The target is Coiled coil domain-containing protein, from Bacteroidia.

Target sequence: MKEKREDYQHKIESLLDDWRADIDNLRSKAKNATSEARVKYEEQIDNLELKLDEGKSKLKDLKESGEEAWDSIRDGADTIWDTMKATFREAREKFRDEDDN

Starting binder sequence: DDDDDERERRLMLAALEQMVRRALARFVKNPEDARLLRQLYEIAKDEIANADDGDGALRAFEEAQERLMRFAFILPFINFIDEALAREARRR

Predicted complex (target, then binder):
């Protein structure tokens, strides 16, 4: 078994918490926009928040599921996460070097 | 000068666009999820374009990268959860 179920579950919960922080930050910035821009941004942010709420609900269902569901999810999620990190690193190195900050 | 600042913002936007394009090509296939990712990208474009100065634009760019990465991961992940739960329910 690669990782304990609890450790991986905590990793996913942390990512969803970071999403909530992202949503809160974006909504705070929208408050300072013009009234027309604020309406547009708030609608877009609402759509993203609905998806976050869906994700949190699905994770709750997964917590109550059996080991087979978890094994399938863990393998797929690790693959996506590793590939996304590599993709973002490649794009960042092409346009900006983090070490020069 | 202002031309250098504008060029840097264009490079940031190009980097974000490539990240989104790769995520749409590889992971975010569901049309509704693709629309959500594009909405997040449009917000990021506005944040970078409307930043007060170059340091603000860079900060907005770095924050947008992290948000895009998280969303590009979780959108297909939710679909995987649905598939796994449906498969388990069928076995019960």
């Amino acid at each position: 078994m690669k990782e304990k179920r609890e450790d991986y579950q905590h990793k996913i919960e942390s990512l969803l918490d970071d999403w909530r922080a992202d949503i809160d930050n974006l909504r705070s910035k929208a408050k300072n926009a013009t009234s027309e821009a604020r309406v547009k941004y708030e609608e877009q942010i609402d759509n993203l928040e609905l998806k976050l709420d869906e994700g949190k609900s699905k994770l709750k269902d997964l917590k109550e599921s059996g080991e087979e569901a978890w094994d399938s999810i863990r393998d797929g999620a690790d693959t996506i996460w590793d590939t996304m990190k590599a993709t973002f690193r490649e794009a960042r190195e092409k346009f900006r070097d983090e070490d020069d900050n | 000068d202002d031309d250098d600042d504008e060029r840097e913002r264009r490079l940031m936007l190009a980097a974000l666009e490539q990240m989104v394009r790769r995520a749409l090509a590889r992971f975010v296939k569901n049309p509704e999820d693709a629309r959500l990712l594009r909405q997040l990208y449009e917000i990021a474009k506005d944040e970078i374009a409307n930043a007060d100065d170059g340091d603000g634009a860079l900060r907005a760019f770095e924050e947008a990268q992290e948000r895009l990465m998280r969303f590009a991961f979780i959108l297909p992940f939710i679909n995987f959860i649905d598939e796994a739960l449906a498969r388990e329910a069928r076995r019960r």

The structures and the effects on binding described here were all computed; nothing was measured at the bench.

Trial 1 paired two mutations on the binder's third helix, E62→T/L85→M. In the starting design, the first incumbent, E62 only grazed the target's R92, while L85 lay against the target's D61. Predicted affinity annotation (E62→T/L85→M): no departure from the incumbent, which stayed in place. M85 reached L62 and S65 as well as D61, while T62 had no lasting contact. Methionine is also nonpolar, so the swap probably kept the character of this edge.

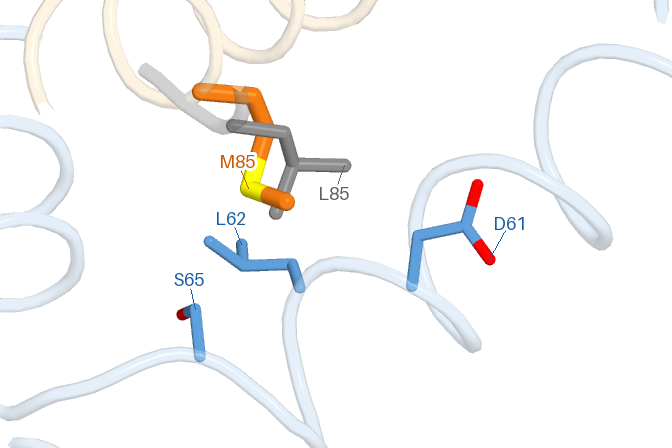
Close-up of L85→M with the target's D61, L62 and S65; the old side chain is gray, the new one orange and the target's residues blue. Throughout, dashed lines are the polar contacts of just the one model drawn; the description keeps to bonds found in a majority of the models.

Trial 2 tested F73→L/L75→D, also on helix 3. F73 sat among the target's I12, L15, A77, I80 and W81, and L75 rested on the target's K51. Note on F73→L/L75→D: predicted binding stayed put, and neither mutation was kept. L73 touched L15, W81 and M84, a smaller set, whereas D75 formed a salt bridge with K51. The new charge pair may have offset the lost aromatic bulk, though the pairing cannot prove it.

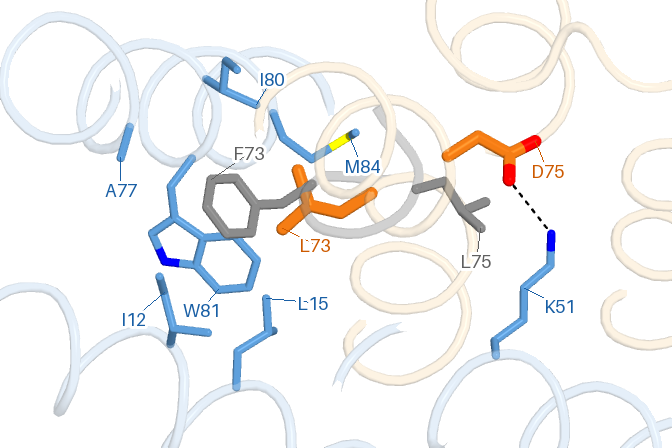
Close-up of F73→L and L75→D with the target's I12, L15, K51, A77, I80, W81 and M84.

Trial 3 moved to the first helix with L11→R/F27→N. L11 leaned on the target's F95, near one end of the interface, and F27 was tucked against I80, T83 and M84. L11→R/F27→N predicted binding outlook: likely neutral, so the incumbent stood. R11 still covered F95 and its side chain hydrogen-bonded to that residue's backbone. N27 kept only M84. A gain at one site may have masked a loss at the other.

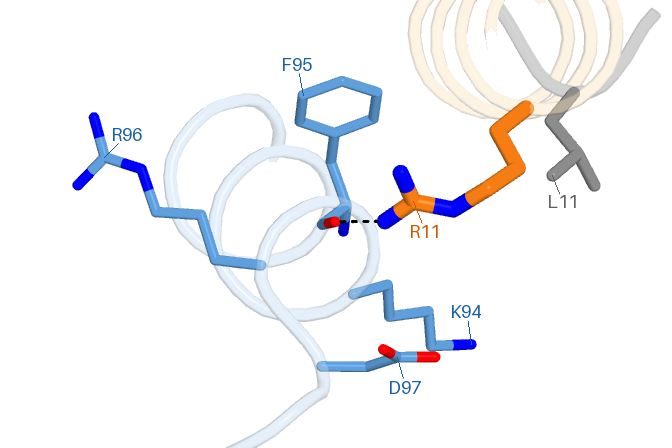
Close-up of L11→R with the target's K94, F95, R96 and D97.

Trial 4 combined M69→F on helix 3 with R92→Q at the binder's tail. M69 touched the target's W81, K85 and F88; the binder's R92 had no lasting contact. Predicted affinity annotation (M69→F/R92→Q): no departure from the incumbent, and both mutations were dropped. F69 held the same three residues and added M84, while Q92 remained idle. Both side chains at 69 are large and nonpolar, which may be why the change mattered so little.

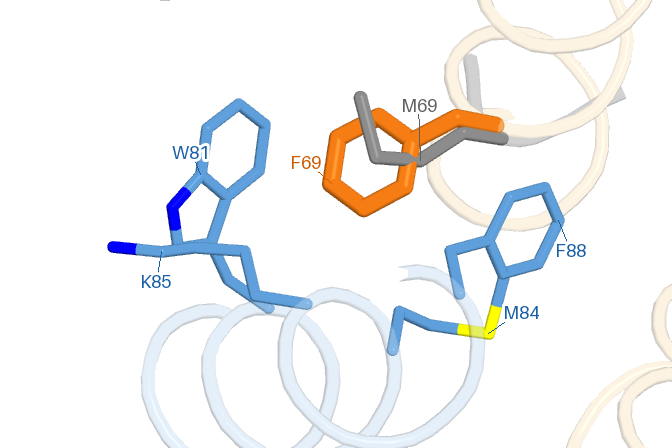
Close-up of M69→F with the target's W81, M84, K85 and F88.

Trial 5 trimmed two arginines on helix 3, R67→A/R70→S. R67 lay over the target's D22 and L26, uncomfortably close to the like-charged K29. R70 covered L15 and D18 and formed a salt bridge with D22. Note on R67→A/R70→S: predicted binding went down, and the incumbent was retained. A67 touched only D22, and S70 scarcely reached it. The likely reason is the loss of positive charge and side-chain length beside an acidic patch, but the two positions were not separated.

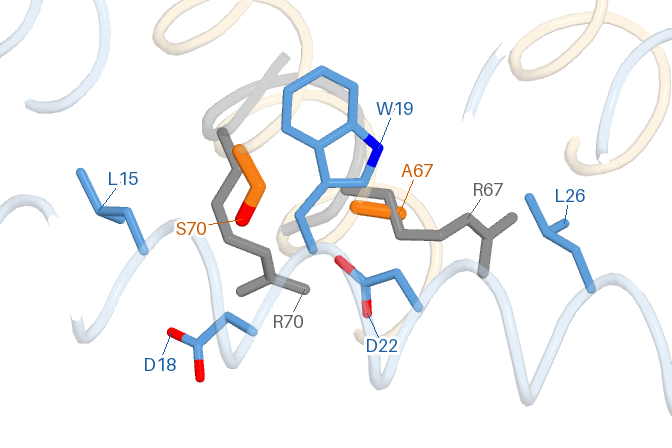
Close-up of R67→A and R70→S with the target's L15, D18, W19, D22 and L26.

Trial 6 tested A23→L on helix 1 with R70→Y on helix 3. A23 made only slight contact with the target's M84; R70 had the contacts just described, including its salt bridge with D22. A23→L/R70→Y predicted binding outlook: likely neutral, with no change of incumbent. L23 rested more firmly on M84, and Y70 covered D18 and W19. R67 also picked up a salt bridge with D22, which may have made up for the charge removed at 70.

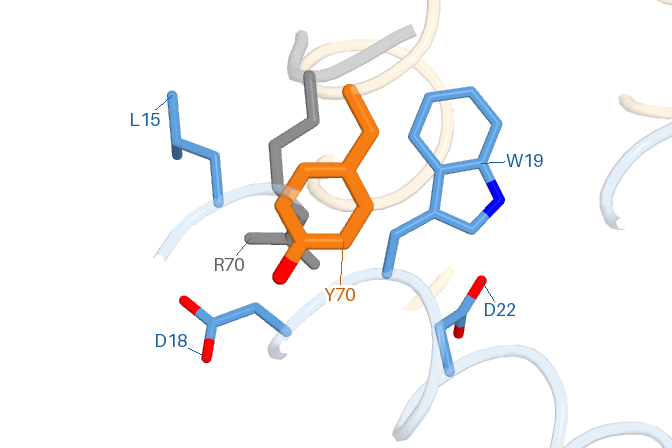
Close-up of R70→Y with the target's L15, D18, W19 and D22.

Trial 7 cut back a helix 3 side chain with I74→A and changed the tail with R92→N. I74 nestled against the target's L16 and W19, while the binder's R92 again touched nothing steadily. Predicted affinity annotation (I74→A/R92→N): no departure from the incumbent, which carried on unchanged. A74 kept W19 but lost L16, and N92 found no partner. The small residue was apparently tolerated here, perhaps because larger nonpolar neighbors still covered the area.

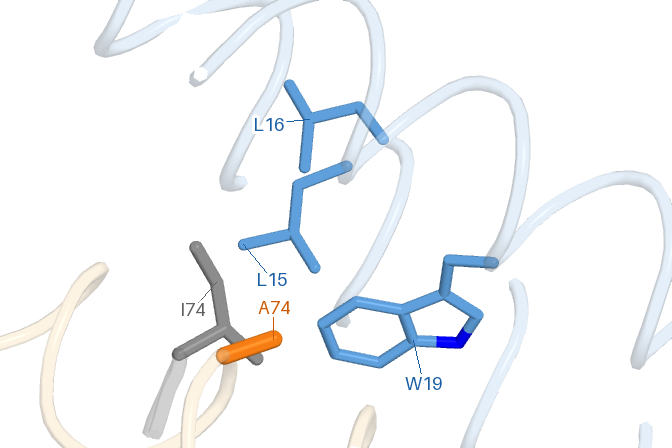
Close-up of I74→A with the target's L15, L16 and W19.

Trial 8 changed two polar residues on helix 3, Q65→E/E88→H. Q65 lay on the target's F88 and hydrogen-bonded to the target's R92. E88 touched S65, and its side chain hydrogen-bonded to the backbone of G66. Note on Q65→E/E88→H: predicted binding stayed put, and neither was adopted. E65 formed a salt bridge with R92, as opposite charges would suggest. H88 shifted to E68 and A69, with a side-chain hydrogen bond to the backbone of E68. One set of polar contacts seems to have replaced another.

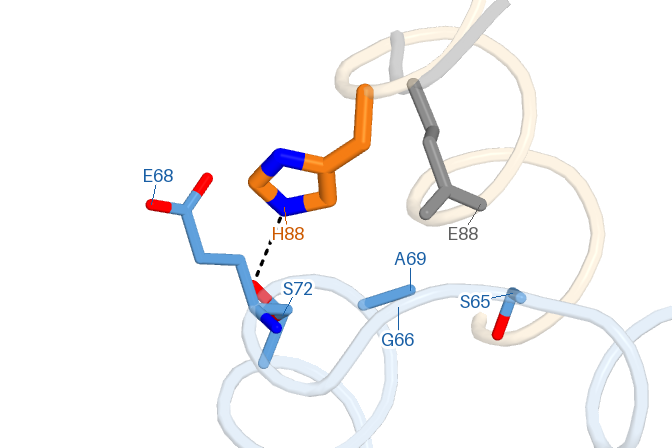
Close-up of E88→H with the target's S65, G66, E68, A69 and S72.

Trial 9 brought back M69→F, now with P76→I, both on helix 3. M69 had its contacts with the target's W81, K85 and F88, and P76 sat against I80. M69→F/P76→I predicted binding outlook: likely positive, so both mutations were carried forward in a new incumbent. F69 again added M84, while I76 still touched I80. Since M69→F had been neutral beside a tail change, P76→I or the combination may have mattered more. Isoleucine suits a helix better than proline, but the contacts alone do not settle it.

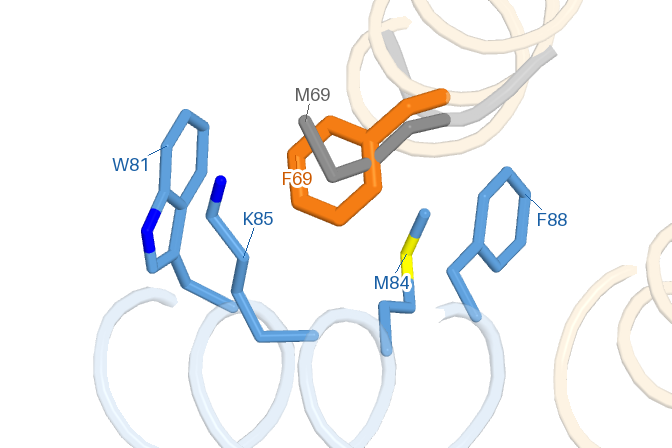
Close-up of M69→F with the target's W81, M84, K85 and F88.

Trial 10 tested M19→I on helix 1 with F69→L on helix 3. In the new incumbent, M19 touched the target's F88, and F69 spanned W81, M84, K85 and F88. Predicted affinity annotation (M19→I/F69→L): no departure from the incumbent, which kept F69 and M19. I19 reached F88 and A91, and L69 held all four of its predecessor's contacts. Both sites probably accept more than one shape of nonpolar side chain.

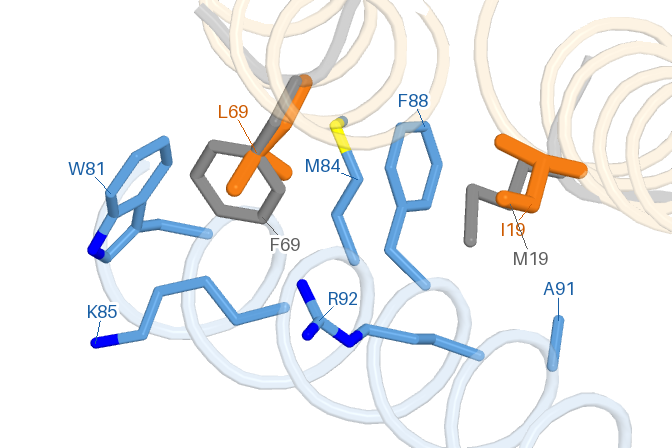
Close-up of M19→I and F69→L with the target's W81, M84, K85, F88, A91 and R92.

Trial 11 joined E47→Q on helix 2 to Q65→E on helix 3. E47 formed a salt bridge with the target's K29, while Q65 touched F88 and hydrogen-bonded to R92. Note on E47→Q/Q65→E: predicted binding went up, and both mutations entered the incumbent. Q47 only brushed L26 and K29, but E65 gained a salt bridge with R92, and R67 gained one with D22. Matching charge at 65 may have helped, yet the same change was neutral in trial 8, so the credit stays shared.

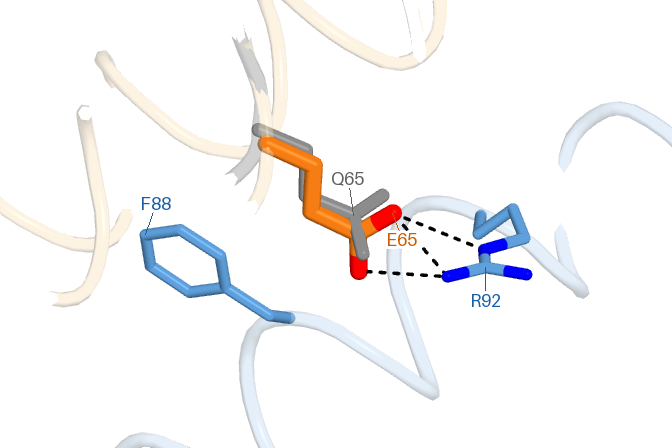
Close-up of Q65→E with the target's F88 and R92.

Trial 12 placed Q18→E on helix 1 and A84→Y on helix 3. Q18 rested on the target's F95; A84 sat against A69 and I73. Q18→E/A84→Y predicted binding outlook: likely positive, and the pair was carried forward. E18 touched A91, K94 and F95 and formed a salt bridge with K94, while Y84 kept its old contacts and added S72. A new charge pair and a larger aromatic surface are both plausible contributors, but they were never tested apart.

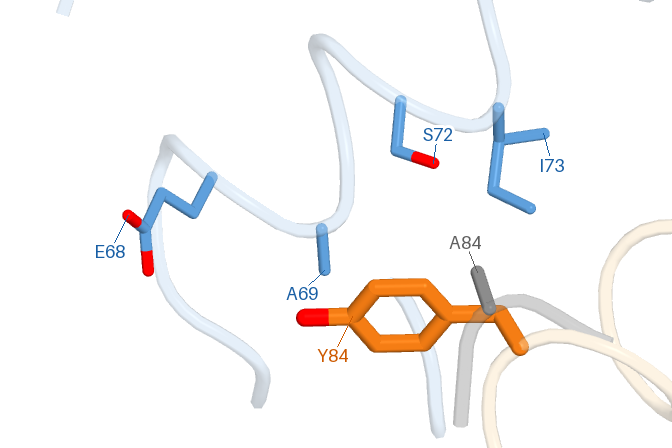
Close-up of A84→Y with the target's E68, A69, S72 and I73.

Trial 13 shortened two nonpolar side chains, L36→A on helix 2 and F71→A on helix 3. L36 covered the target's N47 and K51, and F71 bridged W19, L48 and K51. Predicted affinity annotation (L36→A/F71→A): decline from the incumbent, which was kept. A36 barely reached N47 and L48, and A71 retained only W19. Lost nonpolar bulk is the likely cause, although the share owed to each position is unknown.

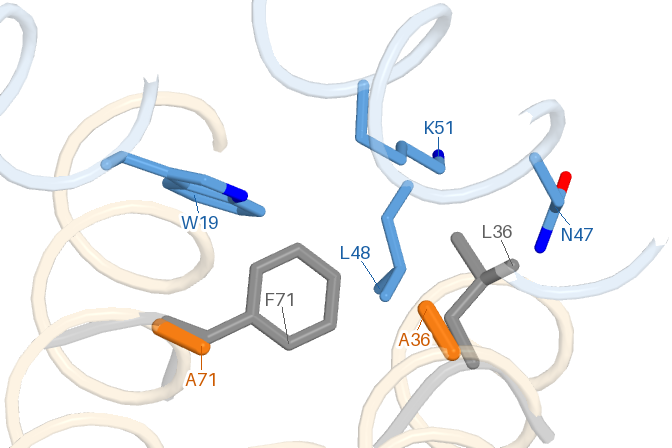
Close-up of L36→A and F71→A with the target's W19, N47, L48 and K51.

Trial 14 combined F27→N on helix 1 with R67→K on helix 3. F27 now touched the target's I80, T83, M84 and T87. R67 lay over D22 and L26, with a salt bridge to D22 and a hydrogen bond to N25, still near K29. Note on F27→N/R67→K: predicted binding went down, so neither was kept. N27 only grazed M84; K67 lost the salt bridge but kept the rest. A small polar residue probably fits poorly at 27, though the same swap had been neutral with L11→R.

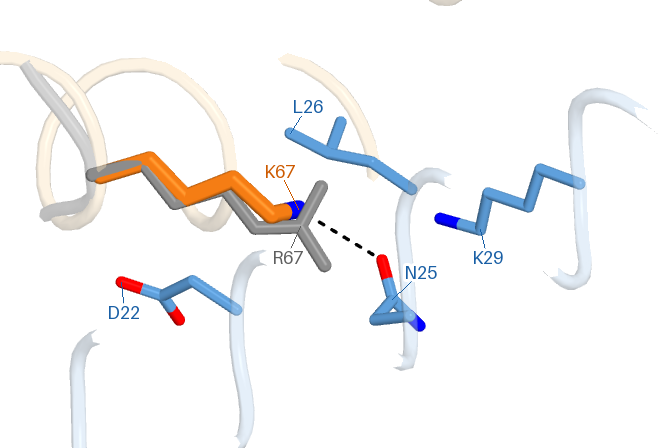
Close-up of R67→K with the target's D22, N25, L26 and K29.

Trial 15 altered two aromatic residues, F27→L on helix 1 and F71→Y on helix 3. F27 sat against the target's I80, T83, M84 and T87, while F71 spanned W19, L48 and K51. F27→L/F71→Y predicted binding outlook: likely strongly negative, a large drop that left the incumbent in place. L27 kept only T83 and M84. Y71 lost K51 but hydrogen-bonded to D22. That extra bond evidently did not compensate; reduced bulk at 27 and a polar group at 71 are both suspects.

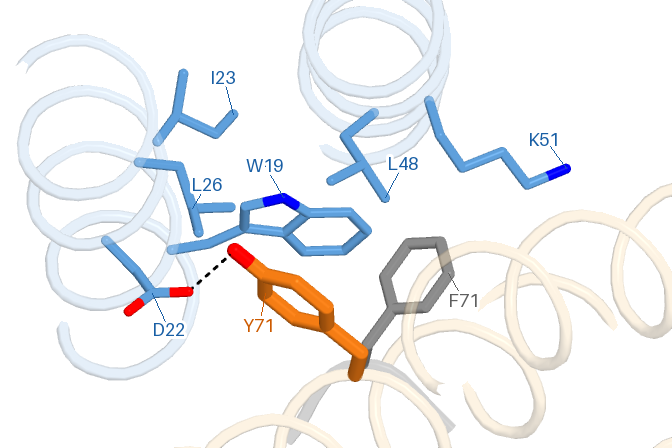
Close-up of F71→Y with the target's W19, D22, I23, L26, L48 and K51.

Trial 16 returned to R67→K, this time with A15→I on helix 1. A15 rested on the target's F95, and R67 had the same contacts as in trial 14. Predicted affinity annotation (A15→I/R67→K): no departure from the incumbent, which was not replaced. I15 reached R92 as well as F95, and K67 again lost its salt bridge with D22 while keeping its other contacts. Lysine preserves the positive charge, which may explain why it was tolerated.

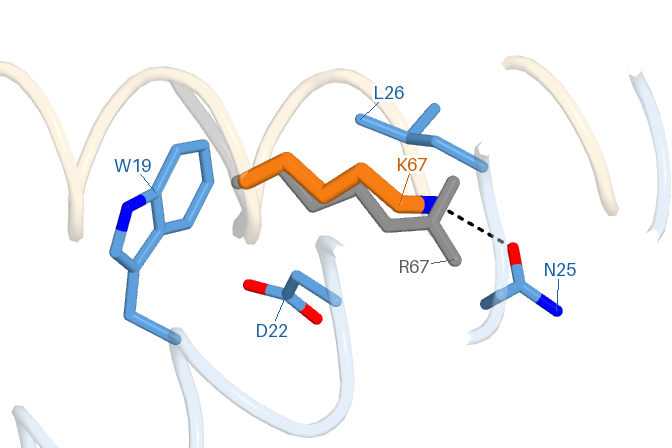
Close-up of R67→K with the target's W19, D22, N25 and L26.

Trial 17 tested A15→E on helix 1 with R35→M on helix 2. A15 lay against the target's F95, and R35 barely met N47. Note on A15→E/R35→M: predicted binding went down, and the incumbent was left unchanged. E15 touched R92 and F95 and formed a salt bridge with R92, while M35 lost its slight contact. The contacts do not explain the decline: the visible change at 15 looks favorable, and little was lost at 35.

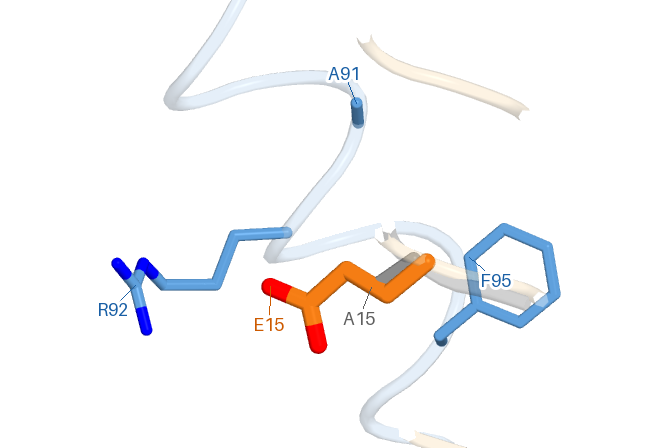
Close-up of A15→E with the target's A91, R92 and F95.

The best design overall was therefore the incumbent from trial 12, carrying M69→F, P76→I, E47→Q, Q65→E, Q18→E and A84→Y. Its predicted binding was far better than that of the starting design.

Final binder sequence: DDDDDERERRLMLAALEEMVRRALARFVKNPEDARLLRQLYEIAKDQIANADDGDGALRAFEEAEERLFRFAFILIFINFIDEYLAREARRR

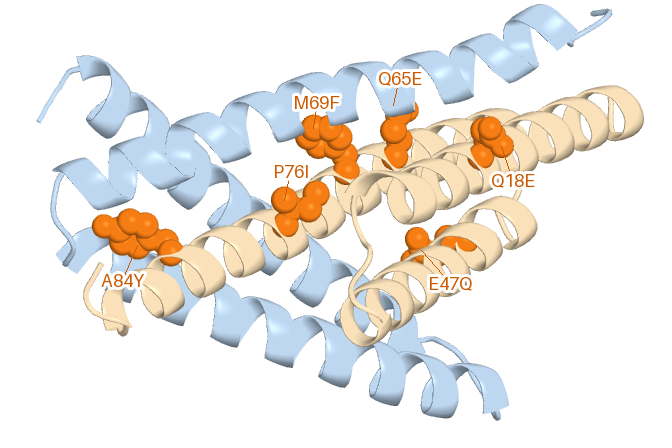
The whole final complex, with the target in pale blue, the binder in pale orange and the side chains that differ from the start as orange spheres.

What does this target want from a binder? The predictions favor a third helix rich in large nonpolar side chains. F69, F71, F73, I74, I76, F77 and F80 line a surface that includes the target's L15, W19, I73, A77, I80, W81 and M84. Not every site is equally strict: 69 accepted methionine, phenylalanine or leucine in neutral comparisons, and 73 and 74 tolerated smaller residues in the pairs tried. Phenylalanine looks the safest choice at 71, since both pairs that replaced it declined. It is also sensible at 27, although asparagine there was neutral once. A leucine at 36 is worth keeping, with the same caution about paired mutations.

Around that core, charge should answer charge. Positive residues at 67 and 70 suit the target's D22; lysine was tolerated at 67 and tyrosine at 70, but removing both arginines was unfavorable. Glutamates at 18 and 65 face K94 and R92, and each arrived in a pair predicted to improve binding. Tyrosine at 84 shares that support. The main things to avoid are stripping bulk from 36 and 71 together, stripping charge from 67 and 70 together, and assuming that any new salt bridge will help. The glutamate at 15 made one, yet its pair was predicted to bind less well.